The starting design is a 112-residue nanobody modelled against a response regulator from Nitrososphaerota. All structures and binding effects described here are inferred by computation rather than observed.

Target: MATANKIRVLIIDDNEDVTEAVSDYIESIGDSCTSVNDGKQGLEVIKKEGHNYDAIILDLAMPDFSGYQVLESLKNQGLIEPNNIIIFTASSILDKDVQELMLIGIKTILPKPLSLEHLDETINRFRH

Starting nanobody: EVQLVESGGGLVQAGGSLRLSCVASGIKSSIYNMAWYRQPPGNERDWVATILDDQIFYADSVKGRFTVSRDNAKNTLYLQMNSLEPEDTATYYCWDMLYFIWGQGTLVTVSS

Predicted starting complex, target first:
Amino acid sequence: MATANKIRVLIIDDNEDVTEAVSDYIESIGDSCTSVNDGKQGLEVIKKEGHNYDAIILDLAMPDFSGYQVLESLKNQGLIEPNNIIIFTASSILDKDVQELMLIGIKTILPKPLSLEHLDETINRFRH
Amino acid sequence: EVQLVESGGGLVQAGGSLRLSCVASGIKSSIYNMAWYRQPPGNERDWVATILDDQIFYADSVKGRFTVSRDNAKNTLYLQMNSLEPEDTATYYCWDMLYFIWGQGTLVTVSS
Repeated sequence: MATANKIRVLIIDDNEDVTEAVSDYIESIGDSCTSVNDGKQGLEVIKKEGHNYDAIILDLAMPDFSGYQVLESLKNQGLIEPNNIIIFTASSILDKDVQELMLIGIKTILPKPLSLEHLDETINRFRH
Repeated sequence: EVQLVESGGGLVQAGGSLRLSCVASGIKSSIYNMAWYRQPPGNERDWVATILDDQIFYADSVKGRFTVSRDNAKNTLYLQMNSLEPEDTATYYCWDMLYFIWGQGTLVTVSS
């Protein structure tokens, strides 16, 4: 009898309230979540361990090292498409930003604030 | 189970128009974050257009010729394709960003 896989999520967002809320929810349903509150540290985790995660949730607007800078580095190393990167973004986003994200291979952009119902639906799609 | 089914493809002459539909079934939520992609024969899947809630974004190659619209009551996303060119020949897919699912695709062939 096959058992469902435990989903492993990485969230990169400088807002500790956001990462705590997301992490607490994911763990409450039996899955695993790793939180990183710094863009540069988040980039290093993706480069070293990205293959260990079923999904990587990335905030774009982080101080010092933005999510855009994370994506630029990953693009330059061919690491966008091998990783399931989900963009968290503010309710409005510039047309040129969306076009650039889609062209580098991002397939999923979700708005902030994220409802727990939507997060649950999204996480369950990675369950095998 | 959530499923996406594209339809409306077919053979059309250059300069013609087609409207594609992507019907979502099994959805408990609305279809707000979705995209259209296309895969030309023998090529990779290319981005065509994205809808994020009320905002719609297009690839440069289709801007001004293609229009996305949504009918929430029918859980249907549309792609209106005008001024079709032979280079638009492809299998067209819709993608749901919340559910991470592709449709099965609908073939569009534009003859010169």

Numbering runs sequentially along each chain, with no antibody scheme. The binder's CDR3 lies across target strand residues I86, T108 and I109 and reaches the helix running from H118 to F126. CDR2 and framework residue W47 meet another target helix, around D95 to L103, while CDR1 hydrogen-bonds to the backbone of target I109. Each mutant is built on and compared with the template, meaning the best design so far.

## Mutant 1: Y99R

Against the target, the Y99R form is predicted to perform worse than the template. In CDR3, Y99 packs against target E121, and its backbone hydrogen-bonds to target R125. Arginine might pair with the glutamate, but this mutant cannot be placed reliably. The ring's packing may matter more than charge.

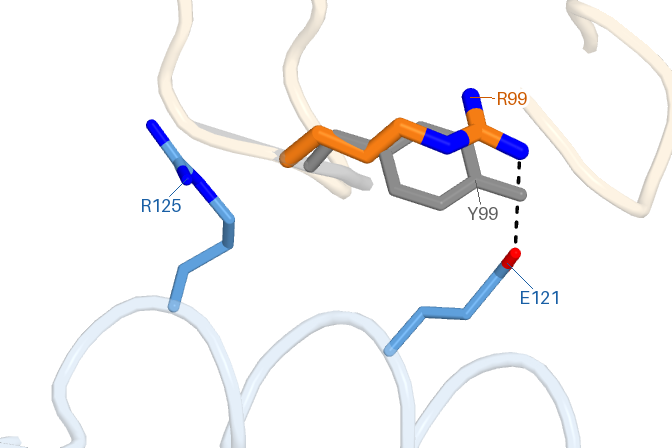
Y99R near target E121 and R125, with the old side chain gray, the new one orange and target residues blue. These views use one predicted model apiece and draw its polar contacts as dashes; the text counts only contacts that most of the models share.

## Mutant 2: F100E

Carrying F100E, the modelled complex appears less stable than the template. This CDR3 phenylalanine nestles among target I86, T108, T122, R125 and F126. Glutamate gives no dependable binding geometry, plausibly because a charge is costly in such largely nonpolar surroundings, even with R125 nearby.

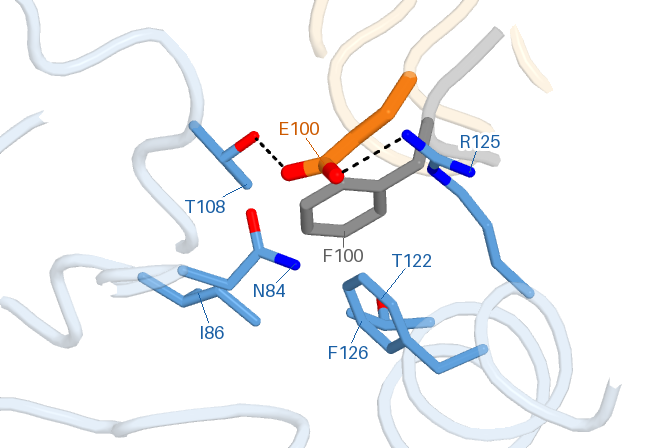
F100E among target I86, T108, T122, R125 and F126.

## Mutant 3: Q55R

Q55R is predicted to make the nanobody a better binder. In CDR2, glutamine hydrogen-bonds to the backbone of target I93. Arginine keeps that bond, packs against I93, reaches the backbone of target S91 and forms a salt bridge with target D95. Its length and charge seem well suited here. Binder T50 also gains contact with target M102. This mutant becomes the template.

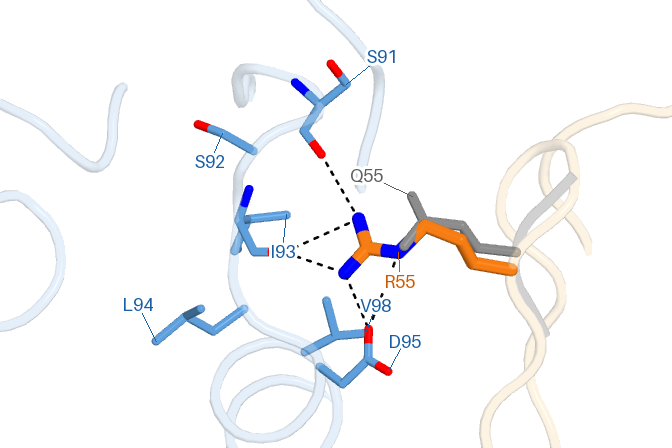
Q55R beside target S91, I93 and D95.

## Mutant 4: S29Q

Introduced into this binder, S29Q is predicted to be roughly neutral for binding. The CDR1 serine only grazes target H118 and E121, whereas the longer glutamine hydrogen-bonds to H118. A peripheral bond may gain little over bonding to water. Serine stays.

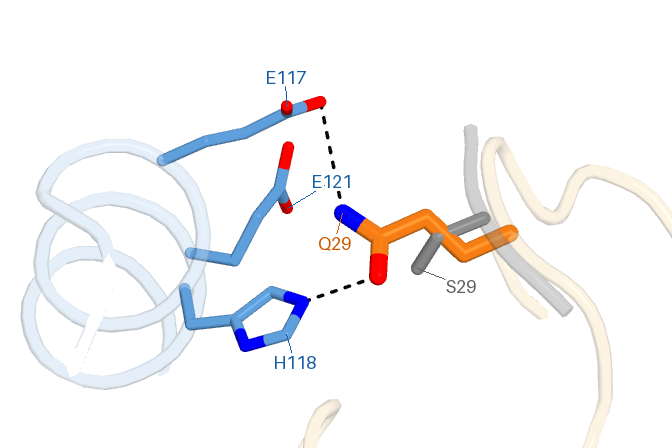
S29Q near target E117, H118 and E121.

## Mutant 5: M97E

The M97E form is predicted to perform far worse than the template. In CDR3, methionine fits against target M102, K107, T108 and I109. With glutamate, the binder's placement is uncertain. The nearby lysine apparently cannot compensate for burying a charge in place of a flexible, nonpolar chain.

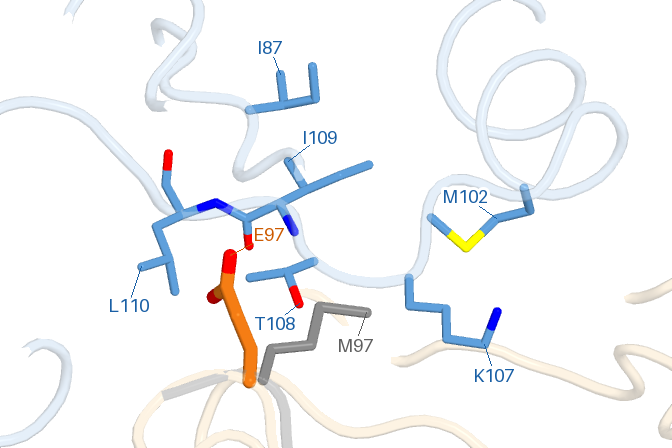
M97E laid onto the template's pose, near target M102, K107, T108 and I109.

## Mutant 6: Y99K

With Y99K, the computed complex appears much less stable. In the current template, tyrosine both packs against and hydrogen-bonds to target E121, while its backbone bonds to target R125. Lysine, like arginine earlier, yields no trustworthy arrangement, suggesting that positive charge is a poor replacement for this ring.

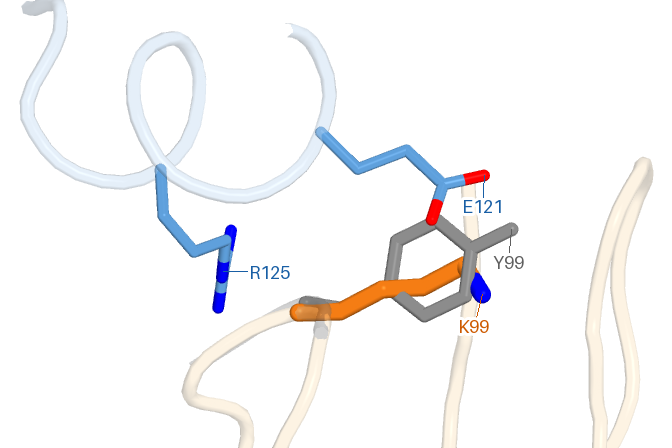
Y99K near target E121 and R125.

## Mutant 7: M97H

M97H is predicted to leave the nanobody a far poorer binder. No convincing fit emerges to replace methionine's packing on target M102 and K107 to I109. Histidine is mostly uncharged, so the difficulty at this position probably extends beyond charge to polarity or shape.

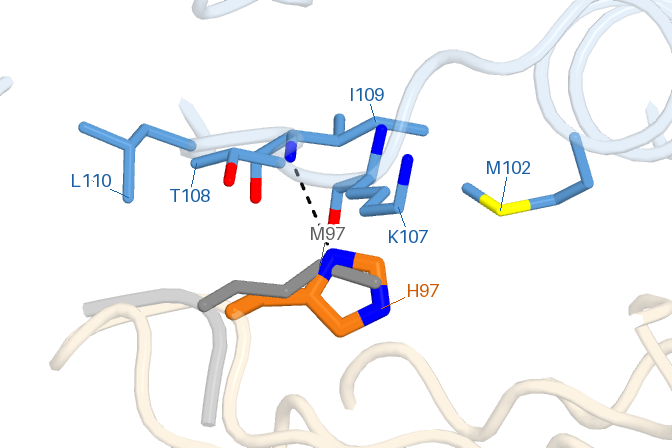
M97H near target M102, K107, T108 and I109.

## Mutant 8: R55D

R55D is a large predicted setback for binding. Arginine bonds to the target backbone at S91 and I93 and pairs with target D95. The aspartate mutant's position is unresolved, but a short acidic side chain could not donate those hydrogen bonds and would likely repel D95.

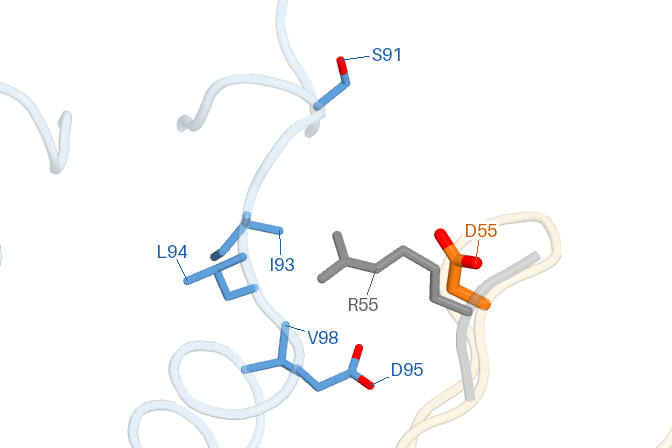
R55D beside target S91, I93 and D95.

## Mutant 9: F100M

The F100M form is predicted to perform far better than the template. Methionine retains phenylalanine's packing on target I86, R125 and F126 and trades target T108 for T122. A backbone hydrogen bond to R125 now comes from binder residue 100 instead of Y99, and binder I31 gains contact with target P111.

A flexible nonpolar chain may let CDR3 settle more comfortably, although these modest changes do not fully explain so large a gain. The new template carries Q55R and F100M.

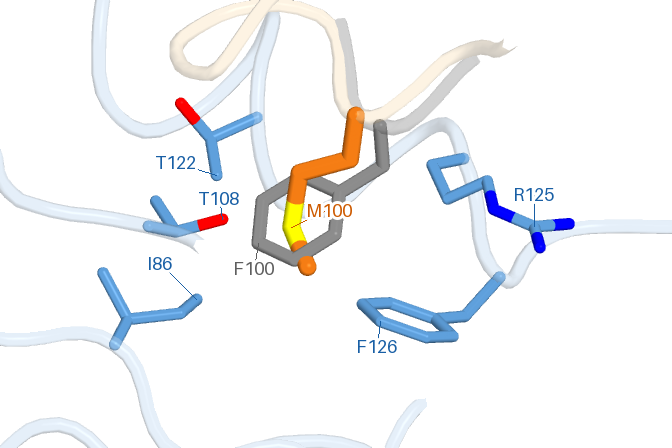
F100M among target I86, T108, T122, R125 and F126.

## Mutant 10: F57N

Carrying F57N, the modelled complex appears far less stable. In CDR2, both phenylalanine and asparagine contact target D95 and V98, but the small amide probably covers the valine less well. CDR1 also loosens: binder S29 loses a hydrogen bond to target H118, and binder I31 leaves target P111 and H118.

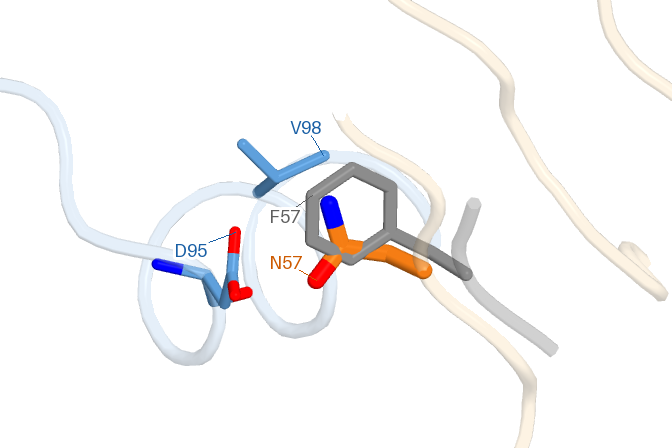
F57N against target D95 and V98.

## Mutant 11: L98S

L98S is predicted to make a much poorer binder. This CDR3 leucine packs on target L110 and H118. Serine keeps backbone bonding to target T122 but loses the packing, and the same CDR1 contacts disappear. Binder Y99 gains hydrogen bonds to target E121 and R125, which apparently cannot replace the nonpolar bulk.

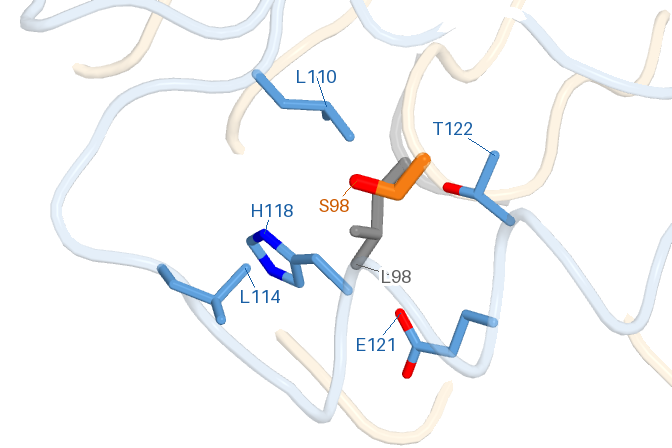
L98S near target L110, H118 and T122.

## Mutant 12: Y99R

Introduced into the current template, Y99R is again a predicted setback. This time arginine forms a salt bridge with target E121 in place of tyrosine's packing, and the backbone of binder M97 bonds to target T108. However, the S29 and I31 contacts in CDR1 are lost. An attractive charge pair need not improve the whole interface.

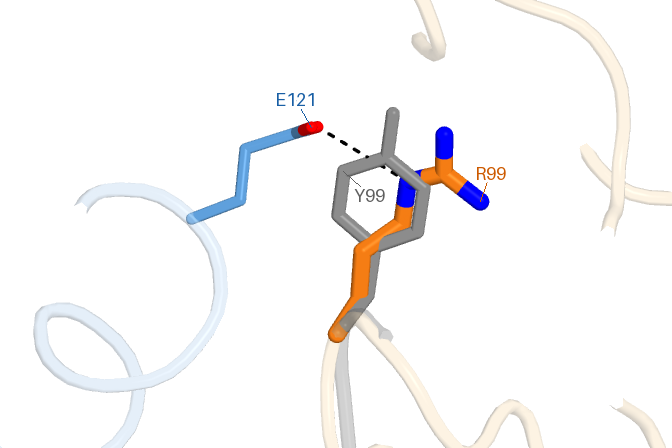
Y99R beside target E121.

## Mutant 13: Y58L

The Y58L form is predicted to perform on a par with the template. This CDR2 position hydrogen-bonds to target Q99 through its backbone, which leucine does equally well. That probably explains the tolerance. Tyrosine is retained.

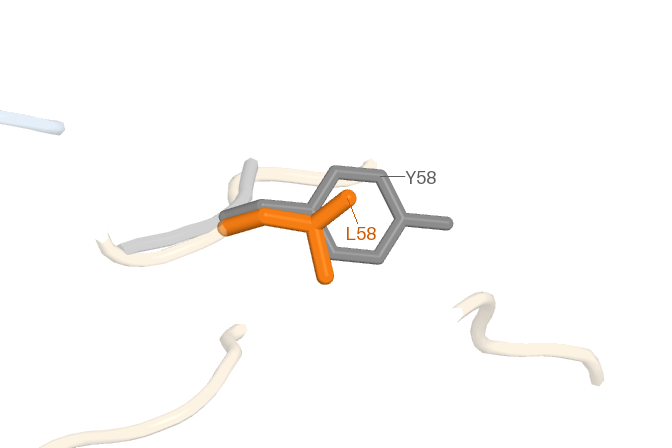
Y58L, with no target residue close enough to be drawn.

## Mutant 14: F57W

With F57W, the computed complex appears less stable. Tryptophan keeps the packing on target D95 and V98 and adds a hydrogen bond to the D95 backbone. Yet binder I31 loses target P111 and H118, and binder M100 loses target T122. The larger ring may shift the whole nanobody.

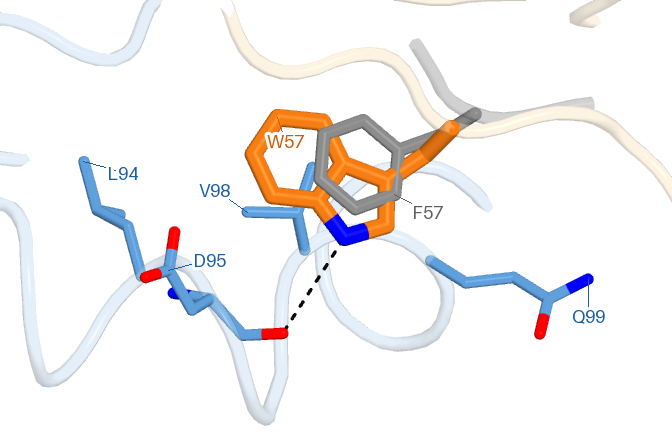
F57W against target D95, V98 and Q99.

## Mutant 15: L52A

L52A is predicted to leave the nanobody a far poorer binder. The CDR2 leucine spans target V98 and I109, linking helix and strand. The alanine mutant finds no well-defined placement, perhaps because a methyl group leaves a gap between those nonpolar residues.

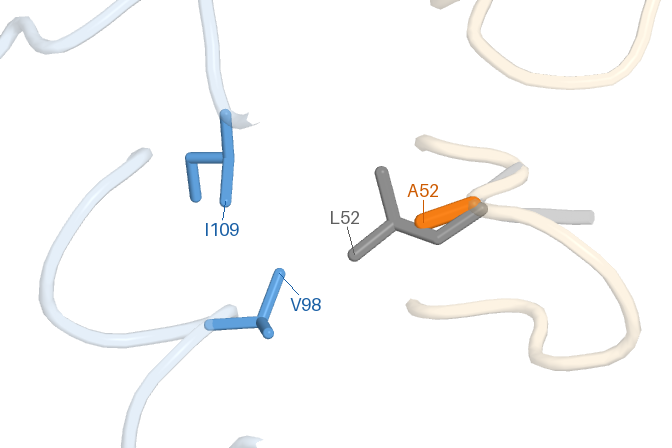
L52A near target V98 and I109.

## Mutant 16: F57L

F57L is a predicted setback for binding. Leucine still touches target D95 and V98, and binder R55 gains packing on target I93, but the S29 and I31 contacts vanish. Alongside asparagine and tryptophan, this suggests that phenylalanine's size and flat shape matter as well as its hydrophobicity.

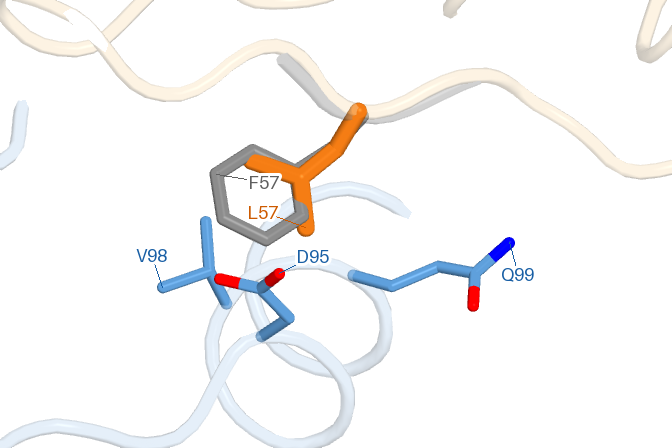
F57L against target D95, V98 and Q99.

## Mutant 17: N33A

The N33A form is predicted to perform worse than the template. In CDR1, asparagine hydrogen-bonds to the backbone of target I109, whereas alanine merely brushes I109 and L110. Binder Y32 replaces I31 against target P111 and H118, S29 loses its bond, and binder M97 gains one to target T108. The asparagine may help hold CDR1 in register.

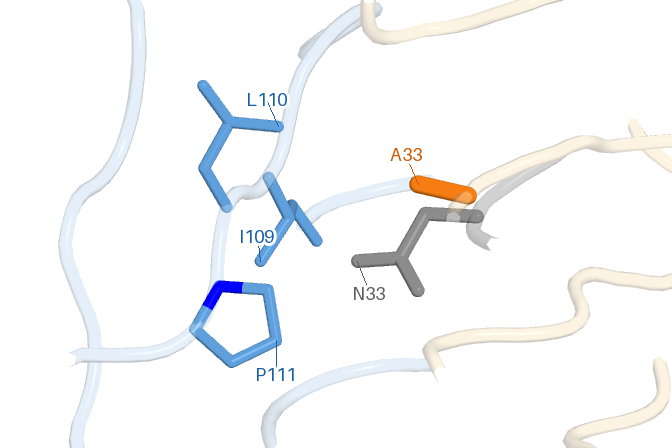
N33A near target I109, L110 and P111.

## Mutant 18: L98V

Carrying L98V, the modelled complex appears less stable. Valine keeps contact with target H118 and backbone bonding to target T122, but exchanges target L110 for E121. Binder Y32, M97 and Y99 gain contacts while S29 and I31 lose theirs. As with serine, a shorter side chain seems unable to reach L110. The template is unchanged.

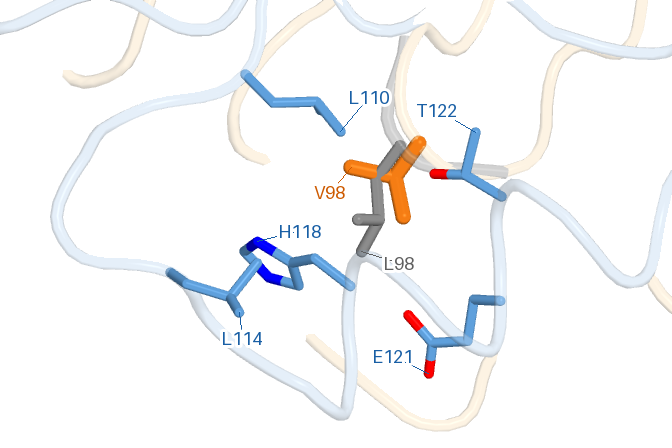
L98V near target L110, H118, E121 and T122.

## What the target asks of a binder

The best design carries Q55R and F100M. It has a confidently modelled interface and is predicted to bind far better than the start.

Final nanobody: EVQLVESGGGLVQAGGSLRLSCVASGIKSSIYNMAWYRQPPGNERDWVATILDDRIFYADSVKGRFTVSRDNAKNTLYLQMNSLEPEDTATYYCWDMLYMIWGQGTLVTVSS

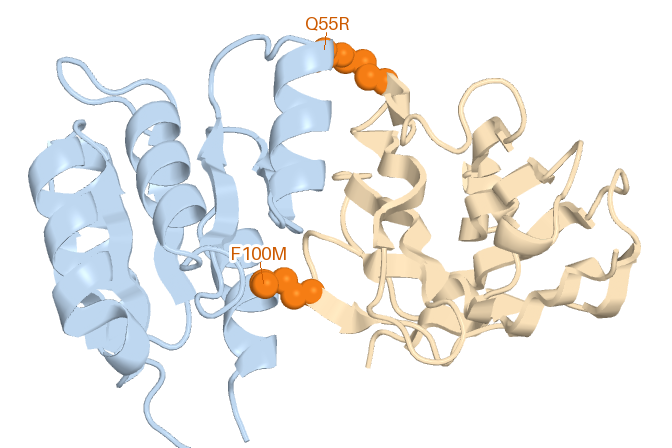
The final complex, with the target pale blue, the binder pale orange and the substituted side chains as orange spheres.

The predictions favor a nonpolar CDR3 core: methionine at binder position 97 against target M102 and I109, leucine at 98 reaching target L110, and methionine at 100 beside target I86 and F126. At binder position 99, they prefer tyrosine to a positive charge.

In CDR2, they favor leucine at 52 and phenylalanine at 57 around target V98, with arginine at 55 facing target D95. In CDR1, asparagine at 33 supplies a bond to the target backbone. Binder positions 29 and 58 tolerate the substitutions tried, while W47, W95 and W102 make contacts but are untested.

The predictions argue against acidic residues at 55, 97 or 100, histidine at 97, and smaller side chains at 33, 52, 57 or 98. They also disfavor tryptophan at 57, where an added hydrogen bond comes with lost packing elsewhere.